# Reading a minibinder interface on 8-oxo-dGTP diphosphatase

Our starting design is a 63-residue minibinder that rests helices 2 and 4 against a bacterial 8-oxo-dGTP diphosphatase. All structures and binding effects here are model predictions, so experiments might show something different.

Target sequence: MCADRTTIVVAALLCEQARLLICQRAPTGEFPNKWEFPGGKLEPGEDPQAALRRELFEELAILAEIGEEVWRTEHQYPGYPPVRLLFFAVRSYSGTVENRVFQQVRWTALPDLVSYDFLEADRPLVESLASGEMLLSECEKPQS

Starting binder: MSEEEREIADAAEYYIKNGKYRALYRLVEGNPKAVEIVLDILRKNPSEKYRIIYAFLSEVFLQ

Folding the sequences together gives this model.
Amino acid sequence: MCADRTTIVVAALLCEQARLLICQRAPTGEFPNKWEFPGGKLEPGEDPQAALRRELFEELAILAEIGEEVWRTEHQYPGYPPVRLLFFAVRSYSGTVENRVFQQVRWTALPDLVSYDFLEADRPLVESLASGEMLLSECEKPQS
Amino acid sequence: MSEEEREIADAAEYYIKNGKYRALYRLVEGNPKAVEIVLDILRKNPSEKYRIIYAFLSEVFLQ
């Protein structure tokens, strides 16, 4: 029997005016003070986009239209089950972002992402976004 | 309104006022009557926050 013990996590690349929303984990608990994108684990029977929409409502008080999966990776931290991370673009959202769960949230220009201490699993995506190797259409219209 | 329904309404108003959206979600999850009560509370306030919460819960639990 091939039981998949991998935890599936969904995360949002939420871009507005060429800035990506990034979130800092609490100073206590798992991976303290590390930076990540908003999201969370799938619940039983939940499809990834529904899970991400729910997480964004719970964490940030927004109603989001989830777009395409644009990045995925697998990682295993020492002492933890393997995780599969699925990253989705956000096409649009309604409401005003409220930080309900994170130590802090920041709208960050793509080149500046590399200044933050991201979770190890997120670093290849962060580098690709910061260098411009990966393009995110929701961020390609930076007009102030 | 029954005592149970009043307790749901009181909890919902507390969660909405204090931004406890995960708790609000759990309050109504699997409870159609709770969904009705909470949507009724939200409908009575035209604020953007209430409108967003109303739209989300309607999309998830009424469709």

Binder Y21, I53 and F56 gather around target F57, while binder I52 lies against target I62, S94 and G95. Charged contacts flank this patch: binder R22 pairs with target E55 and E58, and binder R26 with target E43. Binder N18 and G19 form backbone hydrogen bonds with target R100.

Every replacement is made in the binder, and each variant is compared with the parent sequence, meaning the best design so far.

## R22K

R22, in helix 2, forms salt bridges with target E55 and E58 and leans on the latter. Does R22K gain or lose affinity?

Result: It gains predicted affinity and becomes the parent sequence. K22 still leans on target E58 but makes neither salt bridge, so the contacts do not explain the gain.

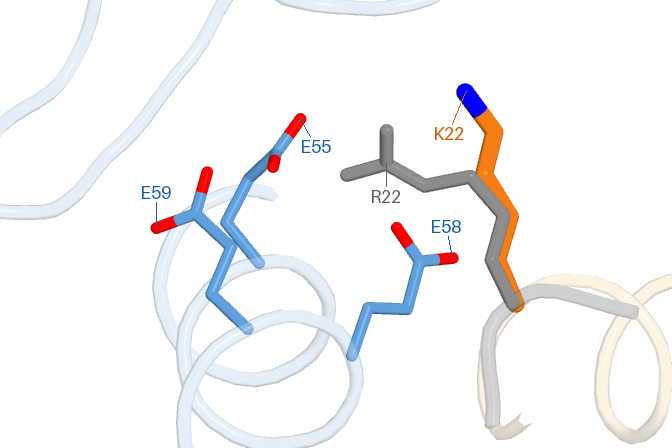
R22K near target E55, E58 and E59, with the old side chain gray, the new one orange and target residues blue. In every panel, a dashed line is a polar contact in that particular model; the description keeps to bonds found in a majority of the models.

## F56Y

F56, in helix 4, nestles against target R54, F57 and L63. How does F56Y fare?

Result: It fares worse in the prediction and is set aside. Y56 keeps those neighbours and also touches target R53. Its added hydroxyl may be costly to bury in this largely nonpolar contact.

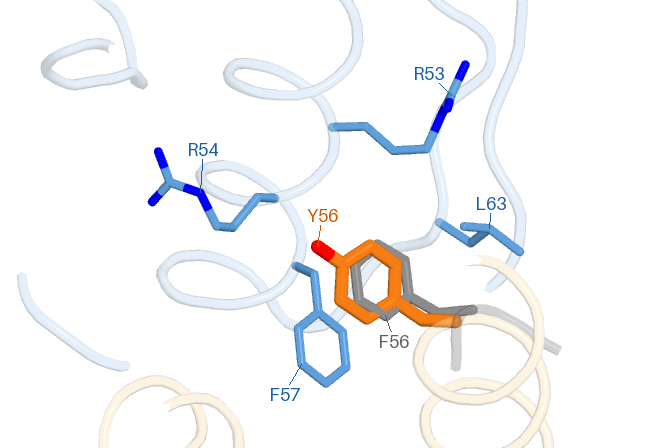
F56Y beside target R53, R54, F57 and L63.

## R26E

R26, in helix 2, makes a salt bridge with target E43. Does R26E bind more or less avidly than the parent sequence?

Result: Far less avidly, by prediction, so R26 stays. No reliable bound arrangement emerges. The reversed charge probably turns attraction to target E43 into repulsion.

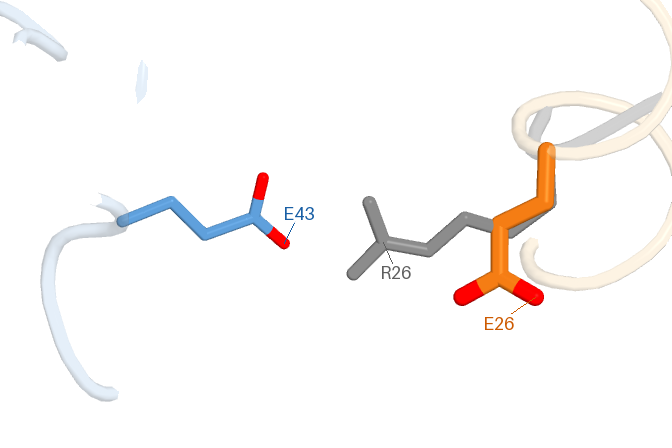
R26E overlaid on the earlier design's pose, near target E43.

## V60I

V60, in helix 4, has no steady contact with the target. What verdict would you give V60I?

Result: Strongly unfavourable; predicted binding falls sharply, and the variant is dropped. The model cannot place it with confidence. A bulkier side chain might crowd the edge of the interface, though no contact demonstrates this.

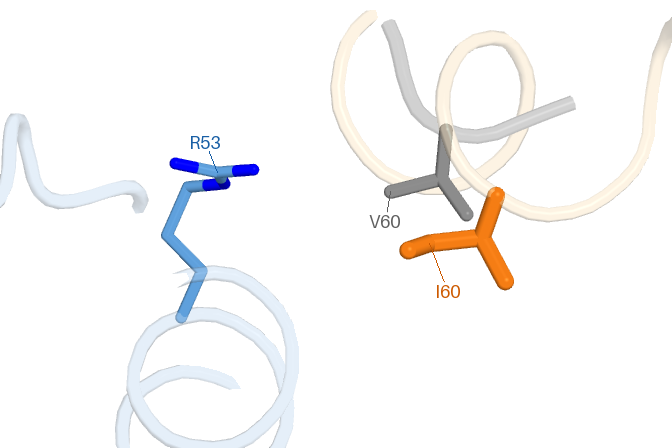
V60I near target R53.

## Y25N

Y25, in helix 2, lies against target R54. Would you expect Y25N to lose or gain affinity?

Result: It gains a great deal of predicted affinity and joins K22 in the parent sequence. N25 hydrogen-bonds to target E58, and a small amide may suit that acidic neighbour. The gain comes despite the loss of hydrogen bonds from binder Y21 to target E98 and from binder E48 to target T96.

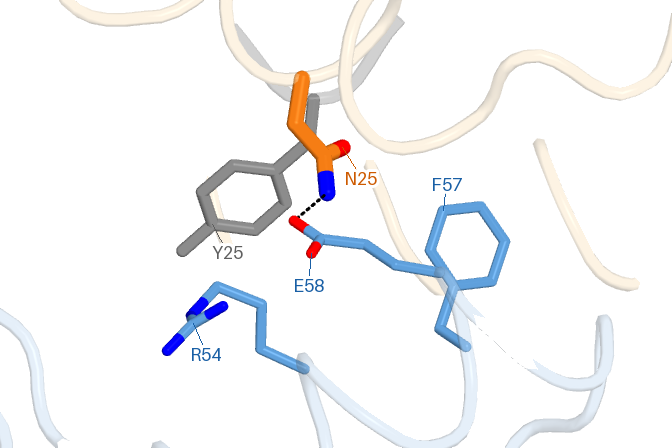
Y25N beside target R54, F57 and E58.

## S2I/E4N/N25Y

S2, in the opening loop, and E4, in helix 1, have no lasting target contacts, while N25 hydrogen-bonds to target E58. How does S2I/E4N/N25Y fare?

Result: It is predicted to fare far worse and is not kept. I2 and N4 find no partners. Y25 returns to target R54, binder Y21 regains its bond to target E98, and binder F56 touches target R53. Undoing Y25N is a plausible cause, but the other replacements may contribute.

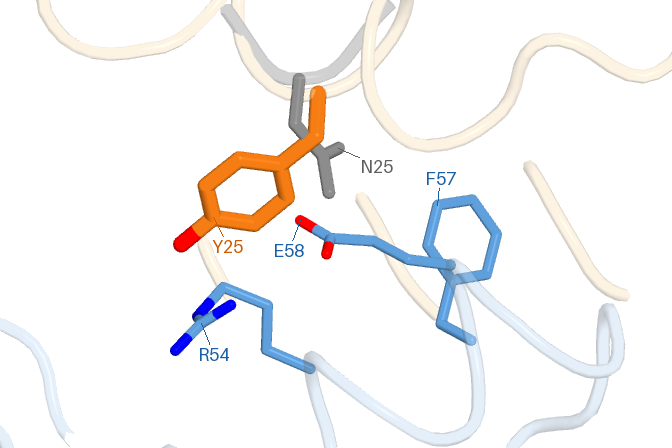
N25Y beside target R54, F57 and E58.

## E29K

E29, in the loop after helix 2, sits near the like charge of target E43. Does E29K bind less or more avidly?

Result: About equally avidly in the model, so E29 stays. K29 forms a salt bridge with target E43, but binder R26 loses its own. Exchanging one partner for another may bring no net benefit.

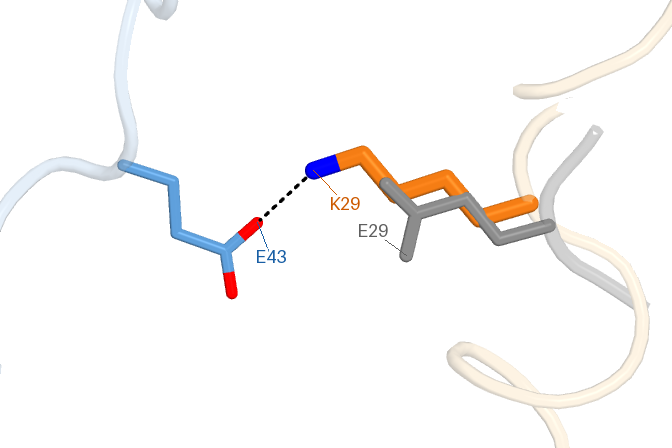
E29K near target E43.

## E5P

E5, in helix 1, makes no consistent target contact. What is your verdict on E5P?

Result: Unfavourable; computed binding drops steeply, and E5 is retained. The complex has no dependable pose. Proline lacks the backbone amide hydrogen that helices use, so it may disturb the binder's own fold.

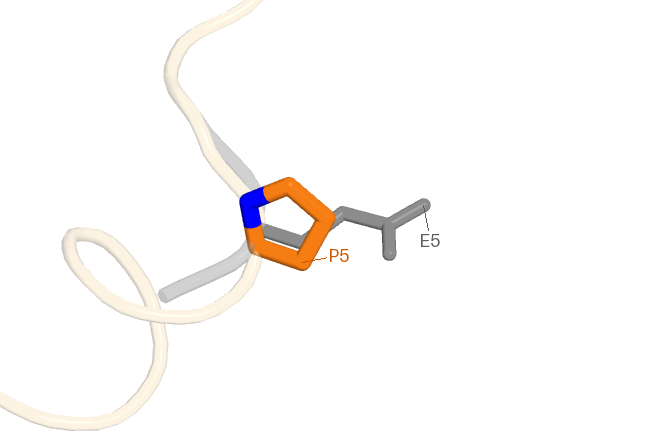
E5P overlaid on the earlier design's pose, with no target residue close enough to draw.

## G19Q/K22N/F56M

Loop residue G19 has a backbone hydrogen bond with target R100, K22 touches target E58, and F56 meets target R54, F57 and L63. Does G19Q/K22N/F56M gain or lose affinity?

Result: It loses much of its predicted affinity and is discarded. Its placement is uncertain. Losing either the flexible glycine or the aromatic ring could matter, but the three effects cannot be separated.

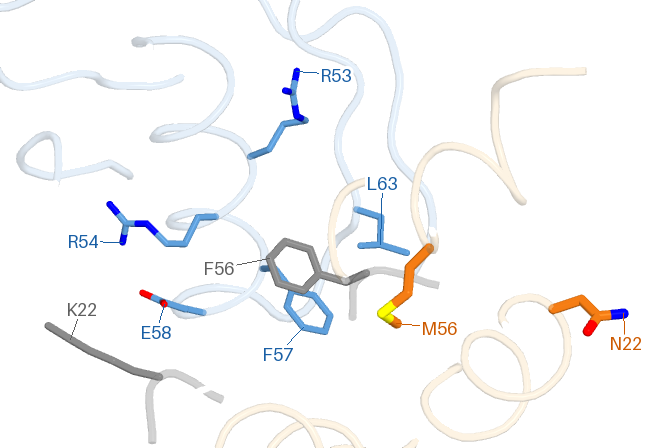
F56M and K22N with target R53, R54, F57, E58 and L63.

## K22R

K22 rests on target E58, now with binder N25 nearby. How does K22R fare against this parent sequence?

Result: It fares about equally in the prediction, and K22 stays. R22 recovers the salt bridges to target E55 and E58 without evident benefit. Lysine's earlier advantage may depend on its neighbours, since position 25 has changed in between.

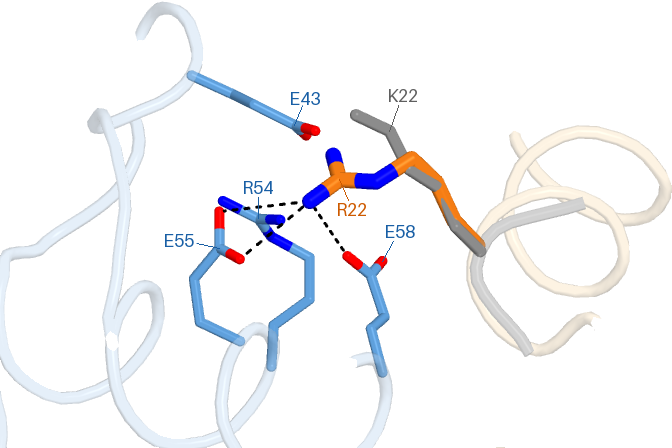
K22R among target E43, R54, E55 and E58.

## F56N

The ring of F56 sits against target R54, F57 and L63. Will F56N bind more or less avidly?

Result: Far less avidly, the model predicts, so F56 remains. No convincing complex forms. Small, polar asparagine probably cannot cover the surface that the ring buries.

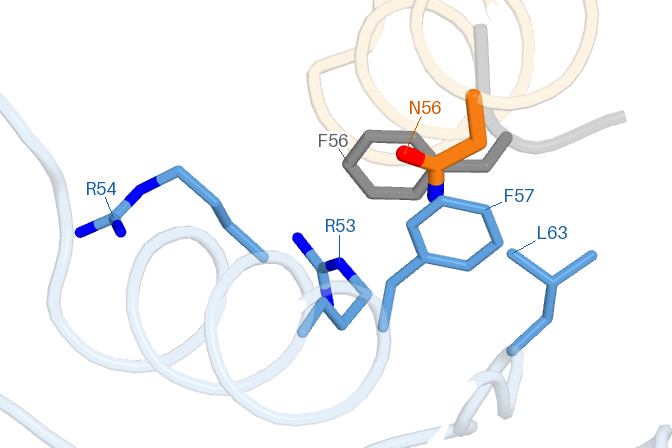
F56N beside target R53, R54, F57 and L63.

## N25Y/I52V/V60T

N25 bonds to target E58; in helix 4, I52 touches target I62, S94 and G95, while V60 has no steady partner. What verdict does N25Y/I52V/V60T deserve?

Result: Favourable; predicted binding goes up, and all three replacements enter the parent sequence. Y25 meets target R54, V52 keeps isoleucine's contacts, and T60 hydrogen-bonds to target R53. Binder Y21 regains target E98, binder R26 adds a salt bridge to target E58, and binder F56 reaches target R53.

Threonine offers a hydroxyl at roughly valine's size, which may suit the nearby arginine better than isoleucine's bulk does. Still, no single replacement can take the credit.

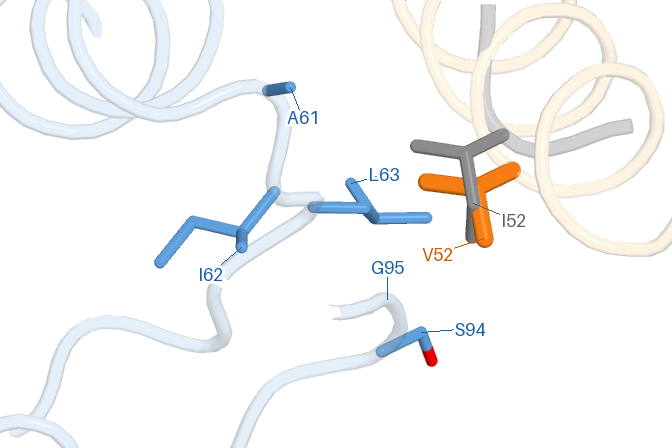
I52V with target A61, I62, L63, S94 and G95.

## Y25K

Y25 once again lies along target R54. Does Y25K lose or gain affinity?

Result: It suffers a large loss of predicted affinity and is left behind. No trustworthy pose is found. Lysine may be repelled by target R54 and binder R26, a problem that neutral tyrosine and asparagine both avoid.

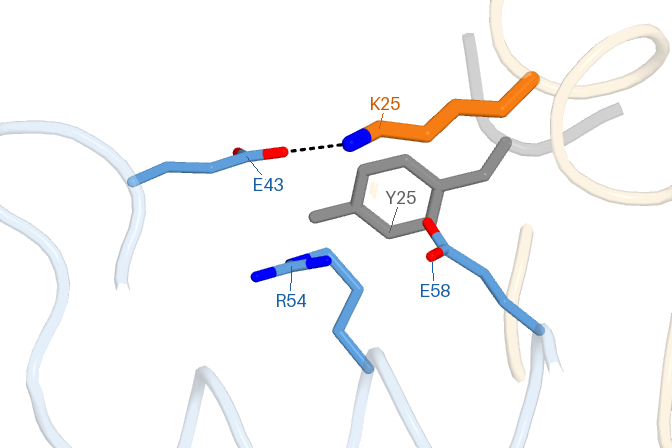
Y25K near target E43, R54 and E58.

## N18L/E29M/I53L

N18, in helix 1, has a backbone hydrogen bond with target R100. E29 lies near target E43, and I53, in helix 4, touches target F57. How does N18L/E29M/I53L fare?

Result: It fares far worse in the model and is not adopted. Both leucines preserve the old contacts, and M29 has no stable partner. Binder E48 gains a hydrogen bond to target T96, but salt bridges vanish between binder R26 and target E58 and between binder K49 and target E98. The binder may sit slightly differently, though we cannot say which replacement is responsible.

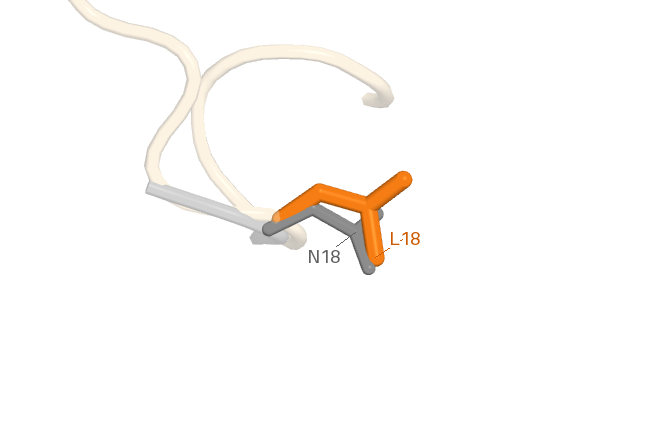
N18L, with no target residue close enough to draw.

## E4T

E4, in helix 1, does not steadily engage the target. Does E4T bind more or less avidly?

Result: About equally avidly, as computed, and the parent sequence stands. T4 is likewise unengaged, which probably explains the tolerance. Elsewhere, binder E48 gains a bond to target T96, while binder R26 lets go of target E58 and binder V52 of target G95.

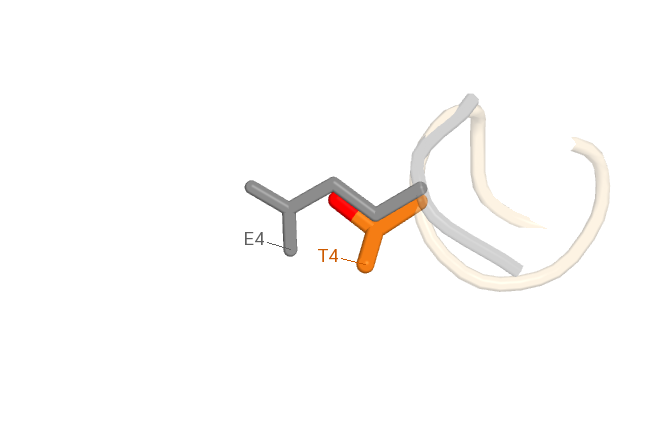
E4T, with no target residue near enough to show.

## Y25F/R26N/F56N

Y25 touches target R54. R26 pairs with target E43 and E58, close to the like charge of target R54, and F56 contacts target R53, R54, F57 and L63. What verdict would you give Y25F/R26N/F56N?

Result: Strongly unfavourable; predicted binding plunges, and the variant is dropped. Its position on the target is unresolved. F56N is already damaging alone in an earlier parent sequence, and removing the charge of R26 may compound the harm.

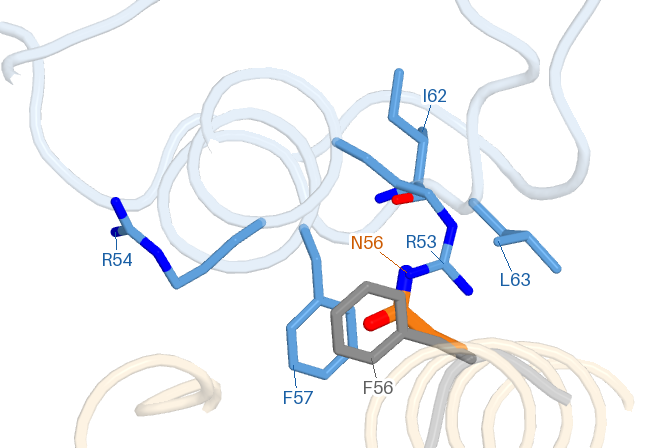
F56N overlaid on the earlier design's pose, with target R53, R54, F57, I62 and L63.

## K49H

K49, in helix 4, forms a salt bridge with target E98. Does K49H gain or lose affinity?

Result: It loses predicted affinity, so K49 stays. H49 makes a hydrogen bond to target E98 instead. Histidine is mostly uncharged at neutral pH and probably attracts the carboxylate less strongly.

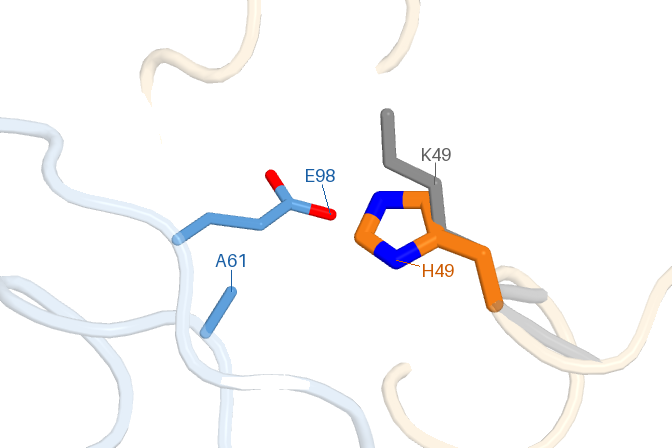
K49H near target A61 and E98.

## E29I/K49H/F56I

E29 is near target E43, K49 pairs with target E98, and F56 lies against target R53, R54, F57 and L63. How does E29I/K49H/F56I fare?

Result: It is predicted to fare far worse and is not carried forward. The model settles on no clear binding mode. K49H is unfavourable alone, and branched isoleucine may substitute poorly for a flat ring at 56, but each replacement's share is unknown.

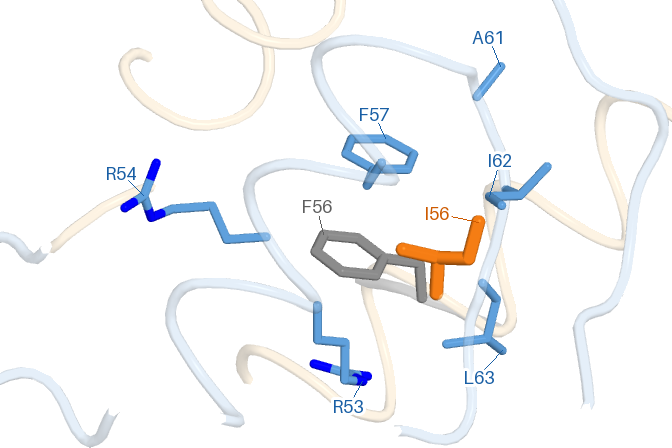
F56I overlaid on the earlier design's pose, with target R53, R54, F57, A61, I62 and L63.

## What this target wants from a binder

The best design overall comes from the N25Y/I52V/V60T variant. It differs from the start by R22K/I52V/V60T and is predicted to bind far better, with a confidently modelled interface.

Final binder: MSEEEREIADAAEYYIKNGKYKALYRLVEGNPKAVEIVLDILRKNPSEKYRVIYAFLSETFLQ

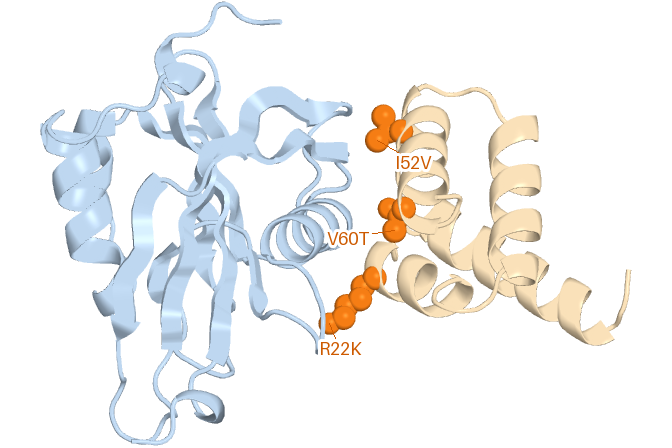
The whole final complex, with the target pale blue, the binder pale orange and side chains that differ from the start as orange spheres.

The predictions favour a nonpolar centre, with binder Y21, I53 and F56 around target F57 and binder V52 against target I62. Phenylalanine is preferred at 56, where tyrosine does worse and asparagine far worse.

Around that centre, they favour positive charges: binder R26 facing target E43 and E58, and binder K49 facing target E98. At binder position 22, lysine matches or beats arginine, while position 25 takes neutral asparagine or tyrosine, depending on the accompanying replacements. In the best design, binder E59 and T60 offer polar partners to target R53, and binder N18 and G19 keep their backbone bonds with target R100, although none of these contacts is tested in isolation.

The predictions argue against glutamate at binder position 26, lysine at 25, histidine at 49, isoleucine at 60 and proline at 5. They also caution against judging by salt bridges alone, since those gained at 22 and 29 bring no computed improvement.